The target is the nucleoid-associated protein GXZ79_01485 from the Terrabacteria group, or possibly one domain of it. Its site combines an N-terminal helical stretch rich in leucine and methionine with a helix near the C-terminus and the glycine-rich loop that follows. The structures and binding effects described here are all computed, and none has been measured.

Target sequence: MNPGMLNKLKKMQKEMMEAQEAIEQKEYFGKASGVTIIMQGTRQVIDVKINPEMLEEVEMLQDAILLATNDALKQIEKESEETMKQFSGGLGGFGF

Starting binder sequence: SKTSEEQIEELYKILKKYAEKLYEDYKNGKLNLENLKKLQKDLVDEFMKIFDKAFKNGVDSRTLLKLLQEFIEFLIIIEEIMEKVEKKQ

The binder is an 89-residue minibinder that meets the target with its second and third helices. Every edit is to the binder, and each trial is built on and compared with the incumbent, the best design so far.

## Trial 1: positions 65 and 66

The edits are L to S at position 65 and K to P at position 66, in helix 3. L65 lies against target M16, M17 and Q20 and makes a backbone hydrogen bond to Q13, while K66 only grazes M17. In this variant, predicted recognition of the target is far poorer than in the incumbent. No reliable pose emerges. Serine removes hydrophobic surface and proline tends to break helices, so either could be responsible.

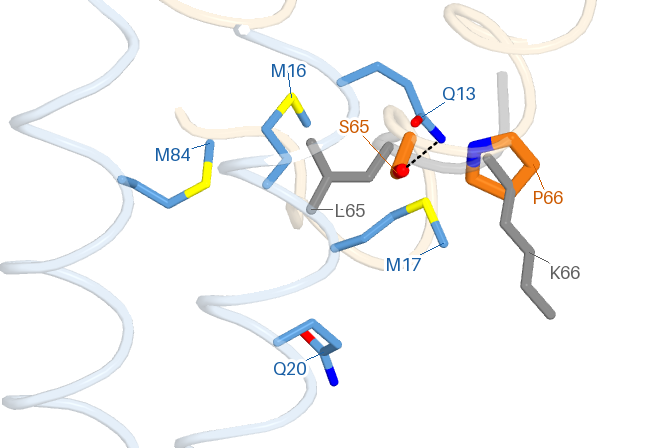
L to S at position 65 and K to P at position 66 near target Q13, M16, M17, Q20 and M84, with old side chains gray, new ones orange and target residues blue. Each close-up shows one of several predicted models, with close polar atoms joined by dashes; the description keeps to bonds found in a majority of the models.

## Trial 2: position 69

The edit is Q to G at position 69, where the helix 3 glutamine rests on target Q13. It appears to have no real effect on predicted binding. Glycine hardly reaches Q13, which suggests that this contact contributes little.

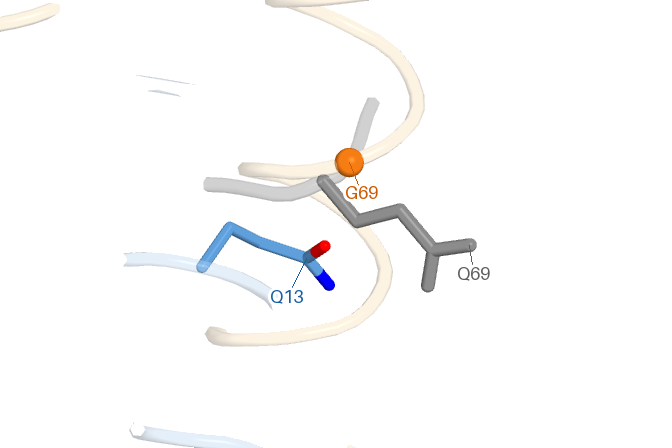
Q to G at position 69, with target Q13.

## Trial 3: position 48

M to W at position 48 replaces a helix 2 residue that touches target L91 and F96. The edit leaves modelled binding about where it was. Tryptophan meets the same partners, so the flexible target tail seems to accommodate extra bulk without rewarding it.

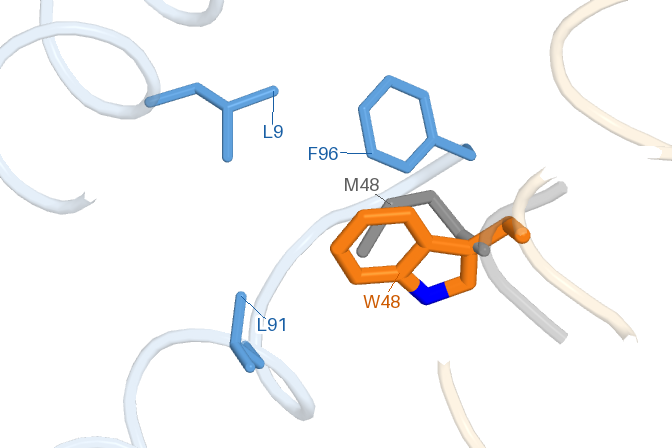
M to W at position 48, with target L9, L91 and F96.

## Trial 4: position 88

K to N at position 88 alters the end of helix 3, where the lysine has no lasting contact with the target. For this variant, predicted binding probably persists unchanged. Asparagine also stays clear, as fits a position outside the interface, although binder E79 picks up target P3.

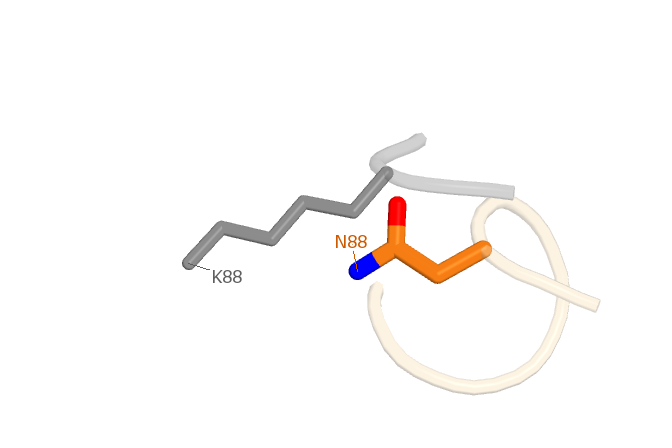
K to N at position 88, with no target residue near enough to draw.

## Trial 5: position 41

K to E at position 41 reverses the charge of a helix 2 residue that makes no stable target contact. Predicted recognition is improved over the incumbent, and the edit is carried forward.

Glutamate makes no stable contact either, but the pose shifts. Binder F51 gains target M12 and M16, and V44 gains M5. Binder F55 leaves M16 and L91, and Q40 loses its hydrogen bond to the M1 backbone. A longer-range attraction to the target's lysine-bearing N-terminal helix is conceivable, but the contacts at position 41 do not explain the gain.

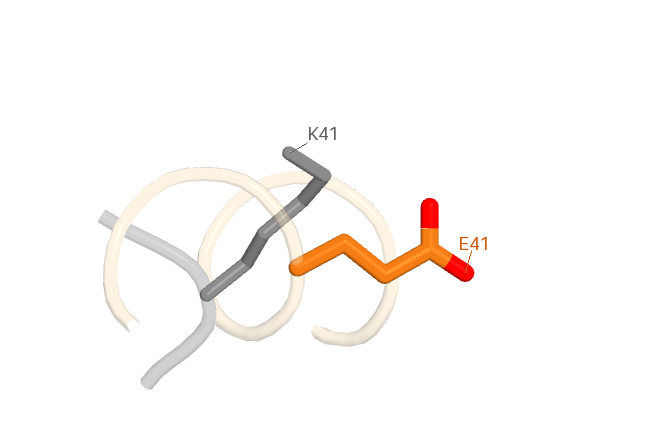
K to E at position 41, with no target residue near enough to draw.

## Trial 6: positions 40 and 68

The edits are Q to M at position 40 and L to W at position 68. Q40 touches target M1, and L68, in helix 3, sits against M12 and Q13. Together they appear to impair predicted binding severely. Methionine stays on M1, while tryptophan meets L9, Q13 and L91 and no longer M12. Binder F51 also loses M12, and F55 loses F87. The large ring may be disturbing its neighbours, but this trial cannot separate the edits.

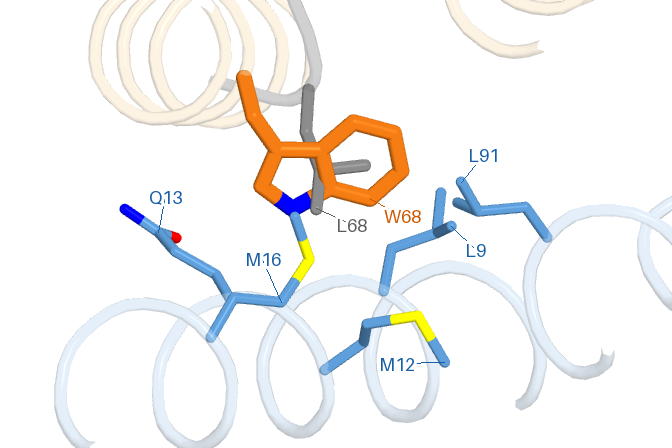
L to W at position 68, with target L9, M12, Q13, M16 and L91.

## Trial 7: position 68

L to W at position 68 now comes alone, again replacing the leucine on target M12 and Q13. The edit greatly weakens modelled binding, so it is sufficient for a loss like that of trial 6. Tryptophan again meets L9, Q13 and L91, and binder F51 loses both M12 and M16. New contacts elsewhere, including a restored Q40 hydrogen bond to M1, do not compensate. The ring is probably too large to let the helices sit closely together.

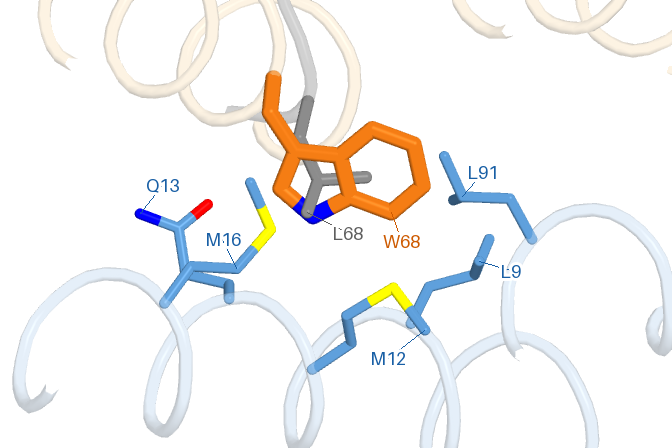
L to W at position 68 as a single edit, with target L9, M12, Q13, M16 and L91.

## Trial 8: position 47

F to Y at position 47 adds a hydroxyl to a helix 2 ring that only brushes target L91. Predicted binding probably stays much the same. Tyrosine has no lasting target contact, suggesting a peripheral position. Nearby, binder M48 trades L91 for L9, while V44 loses M5 and F51 loses M12.

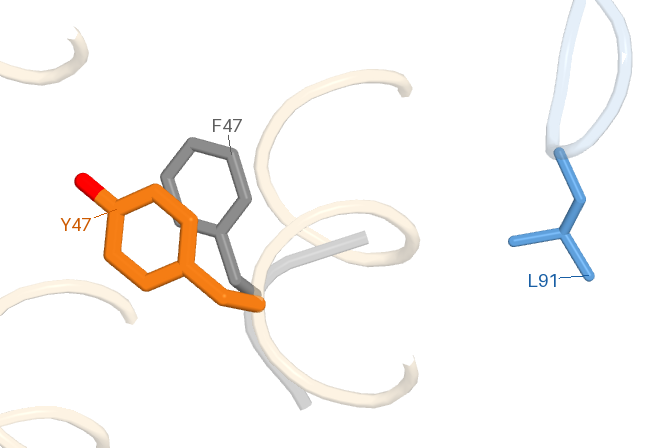
F to Y at position 47, with target L91.

## Trial 9: position 55

The edit is F to Y at position 55, where the helix 2 phenylalanine lies against target M84, F87 and S88. Predicted recognition is poorer than in the incumbent. Tyrosine touches M16 and M84 but gives up F87 and S88, and binder L68 loses M12. The longer, more polar side chain seems a poor fit where the target's helix turns into loop.

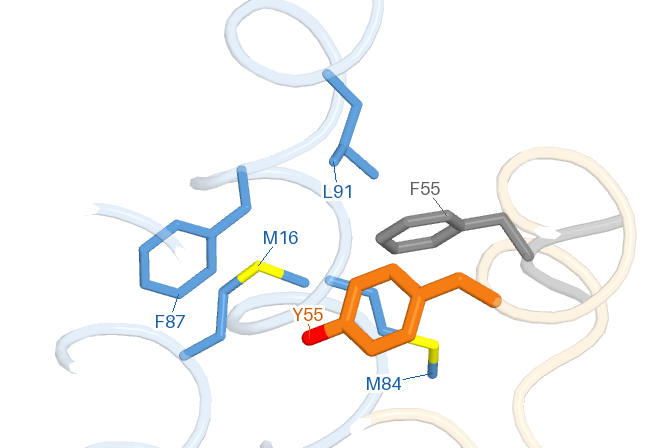
F to Y at position 55, with target M16, M84, F87 and L91 and the old binder laid onto the new pose.

## Trial 10: position 55

F to I at position 55 replaces the same ring on target M84, F87 and S88 with a branched aliphatic side chain. It appears to improve predicted binding, and the variant becomes the incumbent.

Isoleucine nestles against K85, F87 and S88. Binder K56 now reaches S88, S61 reaches Q20 and M48 reaches L9, though V44 loses M5. A compact hydrophobic residue may let this end of the binder settle closer to the target.

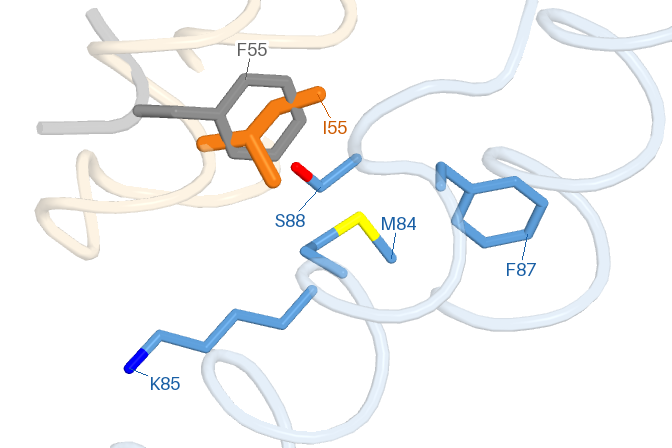
F to I at position 55, with target M84, K85, F87 and S88.

## Trial 11: position 55

I to T at position 55 changes the residue now touching target K85, F87 and S88. The edit weakens modelled binding. Threonine meets M84 and S88 but loses K85 and F87. It is branched like isoleucine but smaller and polar, so this spot apparently needs hydrophobic surface as well as compactness.

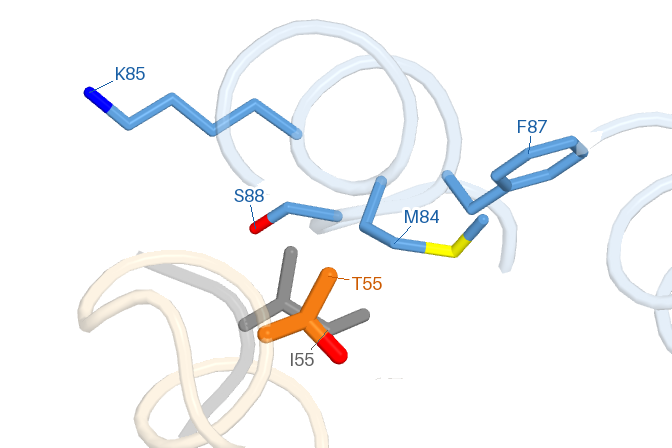
I to T at position 55, with target M84, K85, F87 and S88.

## Trial 12: positions 40 and 45

The edits are Q to E at position 40 and D to K at position 45, both in helix 2. Q40 touches target M1, and D45 has no regular partner on the target. Predicted binding probably remains about the same. Glutamate keeps M1, lysine skims F96, and binder V44 gains F96. These contacts involve the target's chain ends, which may be too mobile to matter much.

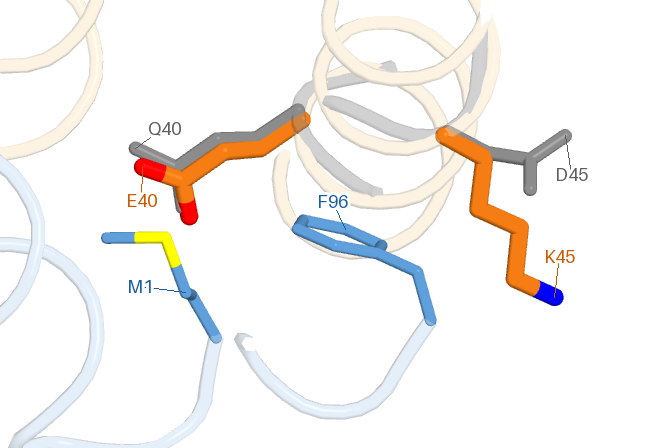
Q to E at position 40 and D to K at position 45, with target M1 and F96.

## Trial 13: position 65

L to D at position 65 puts a charge in place of the leucine covering target M16, M17 and Q20. Predicted recognition falls below that of the incumbent. Aspartate hydrogen-bonds to Q13 and still touches M17, but leaves M16 and Q20. The salt bridge from binder R62 to target E24 also goes, as does the K56 contact with S88. A hydrogen bond seems a poor exchange for covering the methionine patch.

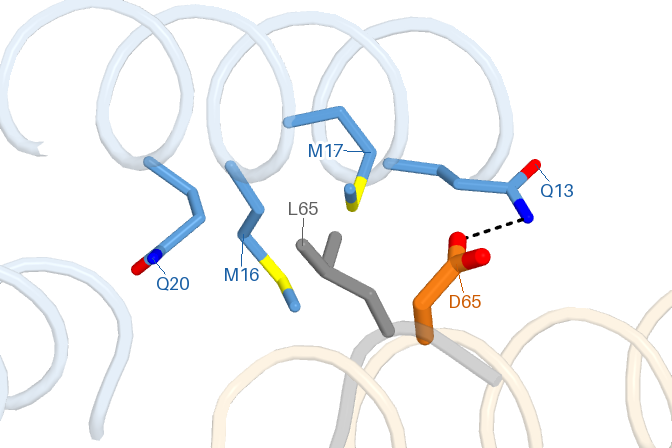
L to D at position 65, with target Q13, M16, M17 and Q20.

## Trial 14: positions 71 and 72

The edits are F to W at position 71 and I to P at position 72, in helix 3. F71 touches target L9, and I72 spans L9, K10 and Q13. The pair appears to impair predicted binding drastically, and the complex has no dependable pose. Proline in the middle of a binding helix is a likely cause, though crowding by tryptophan cannot be excluded.

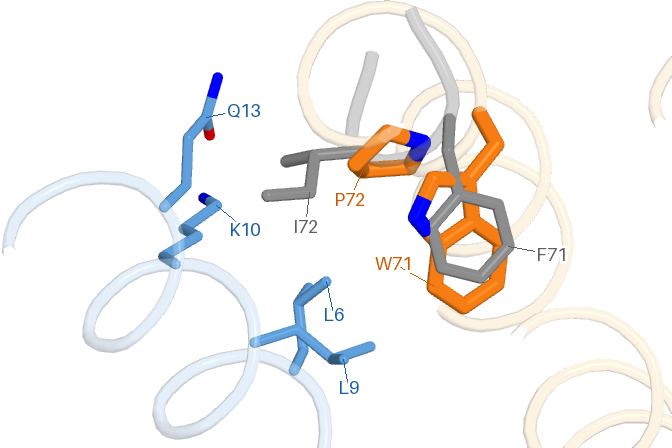
F to W at position 71 and I to P at position 72, with target L6, L9, K10 and Q13.

## Trial 15: positions 56 and 61

The edits are K to N at position 56 and S to A at position 61. K56, in helix 2, leans on target S88. S61, in helix 3, touches Q20 and M84 and hydrogen-bonds to Q20. The pair strengthens modelled binding, and both edits are carried forward.

Asparagine forms a hydrogen bond to S88, while alanine keeps Q20 and M84 without the serine's bond. A short polar residue may suit the loop and a nonpolar one the methionine, but neither edit can be credited alone.

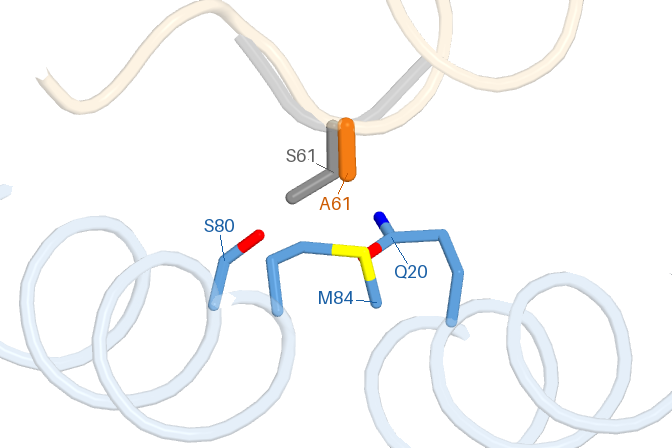
S to A at position 61, with target Q20, S80 and M84.

## Trial 16: positions 40 and 56

The edits are Q to Y at position 40 and N to S at position 56. Q40 touches target M1 and hydrogen-bonds to its backbone, and N56 hydrogen-bonds to S88. Predicted binding probably holds about steady. Serine preserves the bond to S88. Tyrosine stays on M1, and binder E41 takes over the backbone bond, so the preserved bonding may explain the tolerance.

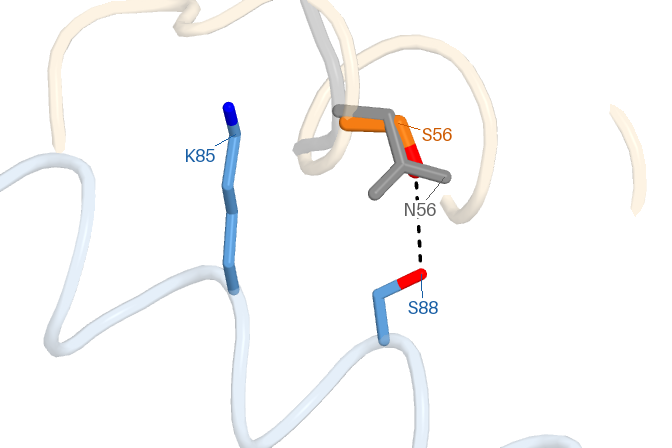
N to S at position 56, with target K85 and S88.

## Trial 17: positions 65 and 75

The edits are L to Y at position 65 and L to M at position 75, in helix 3. L65 covers target M16, M17 and Q20, and L75 touches L6. Predicted recognition is much poorer than in the incumbent. Tyrosine meets Q13 and M17, leaving M16 and Q20, and methionine moves to M5 and L9. Binder D52 loses its hydrogen bond to the G90 backbone. Either substitution could have upset the fit along the helix.

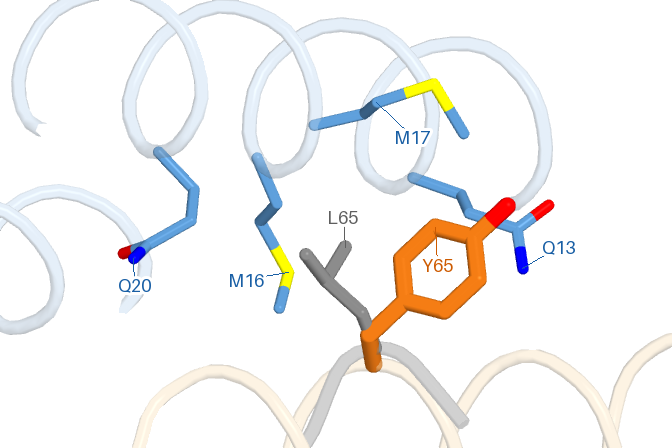
L to Y at position 65, with target Q13, M16, M17 and Q20.

## Trial 18: position 65

L to W at position 65 enlarges the side chain on target M16, M17 and Q20. It appears to impair predicted binding. Like tyrosine, tryptophan meets Q13 and M17 and abandons M16 and Q20, and binder L64 picking up M16 does not make up for it. Since aspartate loses the same partners, leucine's shape probably matters along with its hydrophobicity.

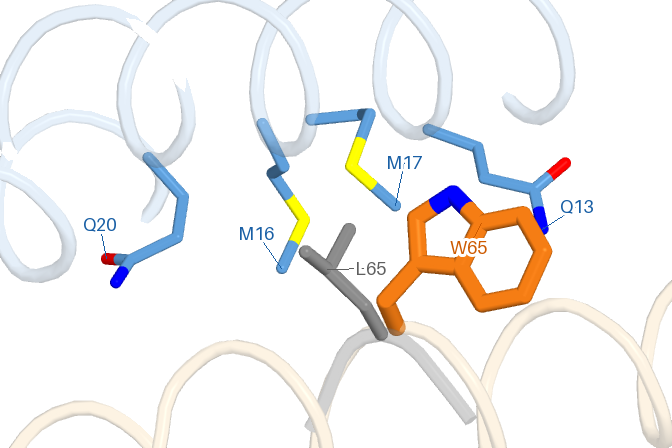
L to W at position 65, with target Q13, M16, M17 and Q20.

## The resulting design

The best design overall is that of trial 15. It carries K to E at position 41, F to I at position 55, K to N at position 56 and S to A at position 61. Its predicted binding is far better than that of the starting binder, and its interface is modelled with confidence.

Final binder sequence: SKTSEEQIEELYKILKKYAEKLYEDYKNGKLNLENLKKLQEDLVDEFMKIFDKAINNGVDARTLLKLLQEFIEFLIIIEEIMEKVEKKQ

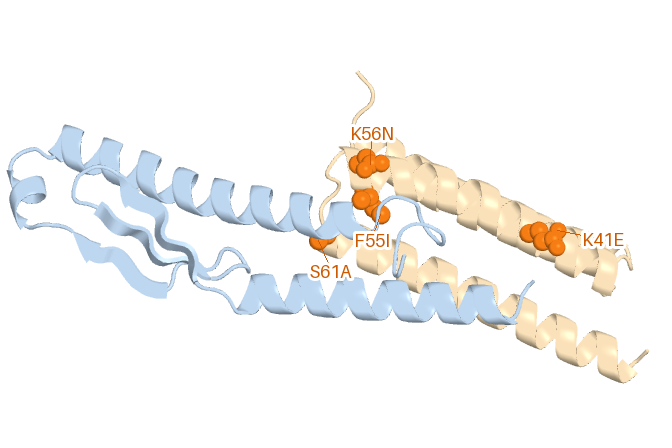
The whole final complex, with the target pale blue, the binder pale orange and side chains that differ from the start as orange spheres.

## What this target wants

The predictions favor an unbroken helix 3 laid along the target's N-terminal helix. Binder L65 covers target M16, M17 and Q20, and L68 sits at Q13. Leucine is preferred over every replacement tried at both positions. Binder F71, I72, L75 and I76 extend this hydrophobic face across target L6, L9 and K10, and R62 forms a salt bridge to E24, though none of these was edited alone.

On helix 2, binder F51 covers target M12 and M16, and position 55 favors a compact hydrophobic side chain, isoleucine, against K85, F87 and S88. The target's loop is met by hydrogen bonds, from binder D52 to the G89 and G90 backbone and from a short polar residue at position 56 to S88, favored together with alanine at position 61. Glutamate is favored at position 41 for reasons that remain unclear. Binder positions 40, 45, 47, 48, 69 and 88 accept the changes tried with little net effect.

The predictions argue against large aromatic residues at positions 65 and 68, aspartate at 65, tyrosine or threonine at 55 and, by inference from paired edits, proline within helix 3.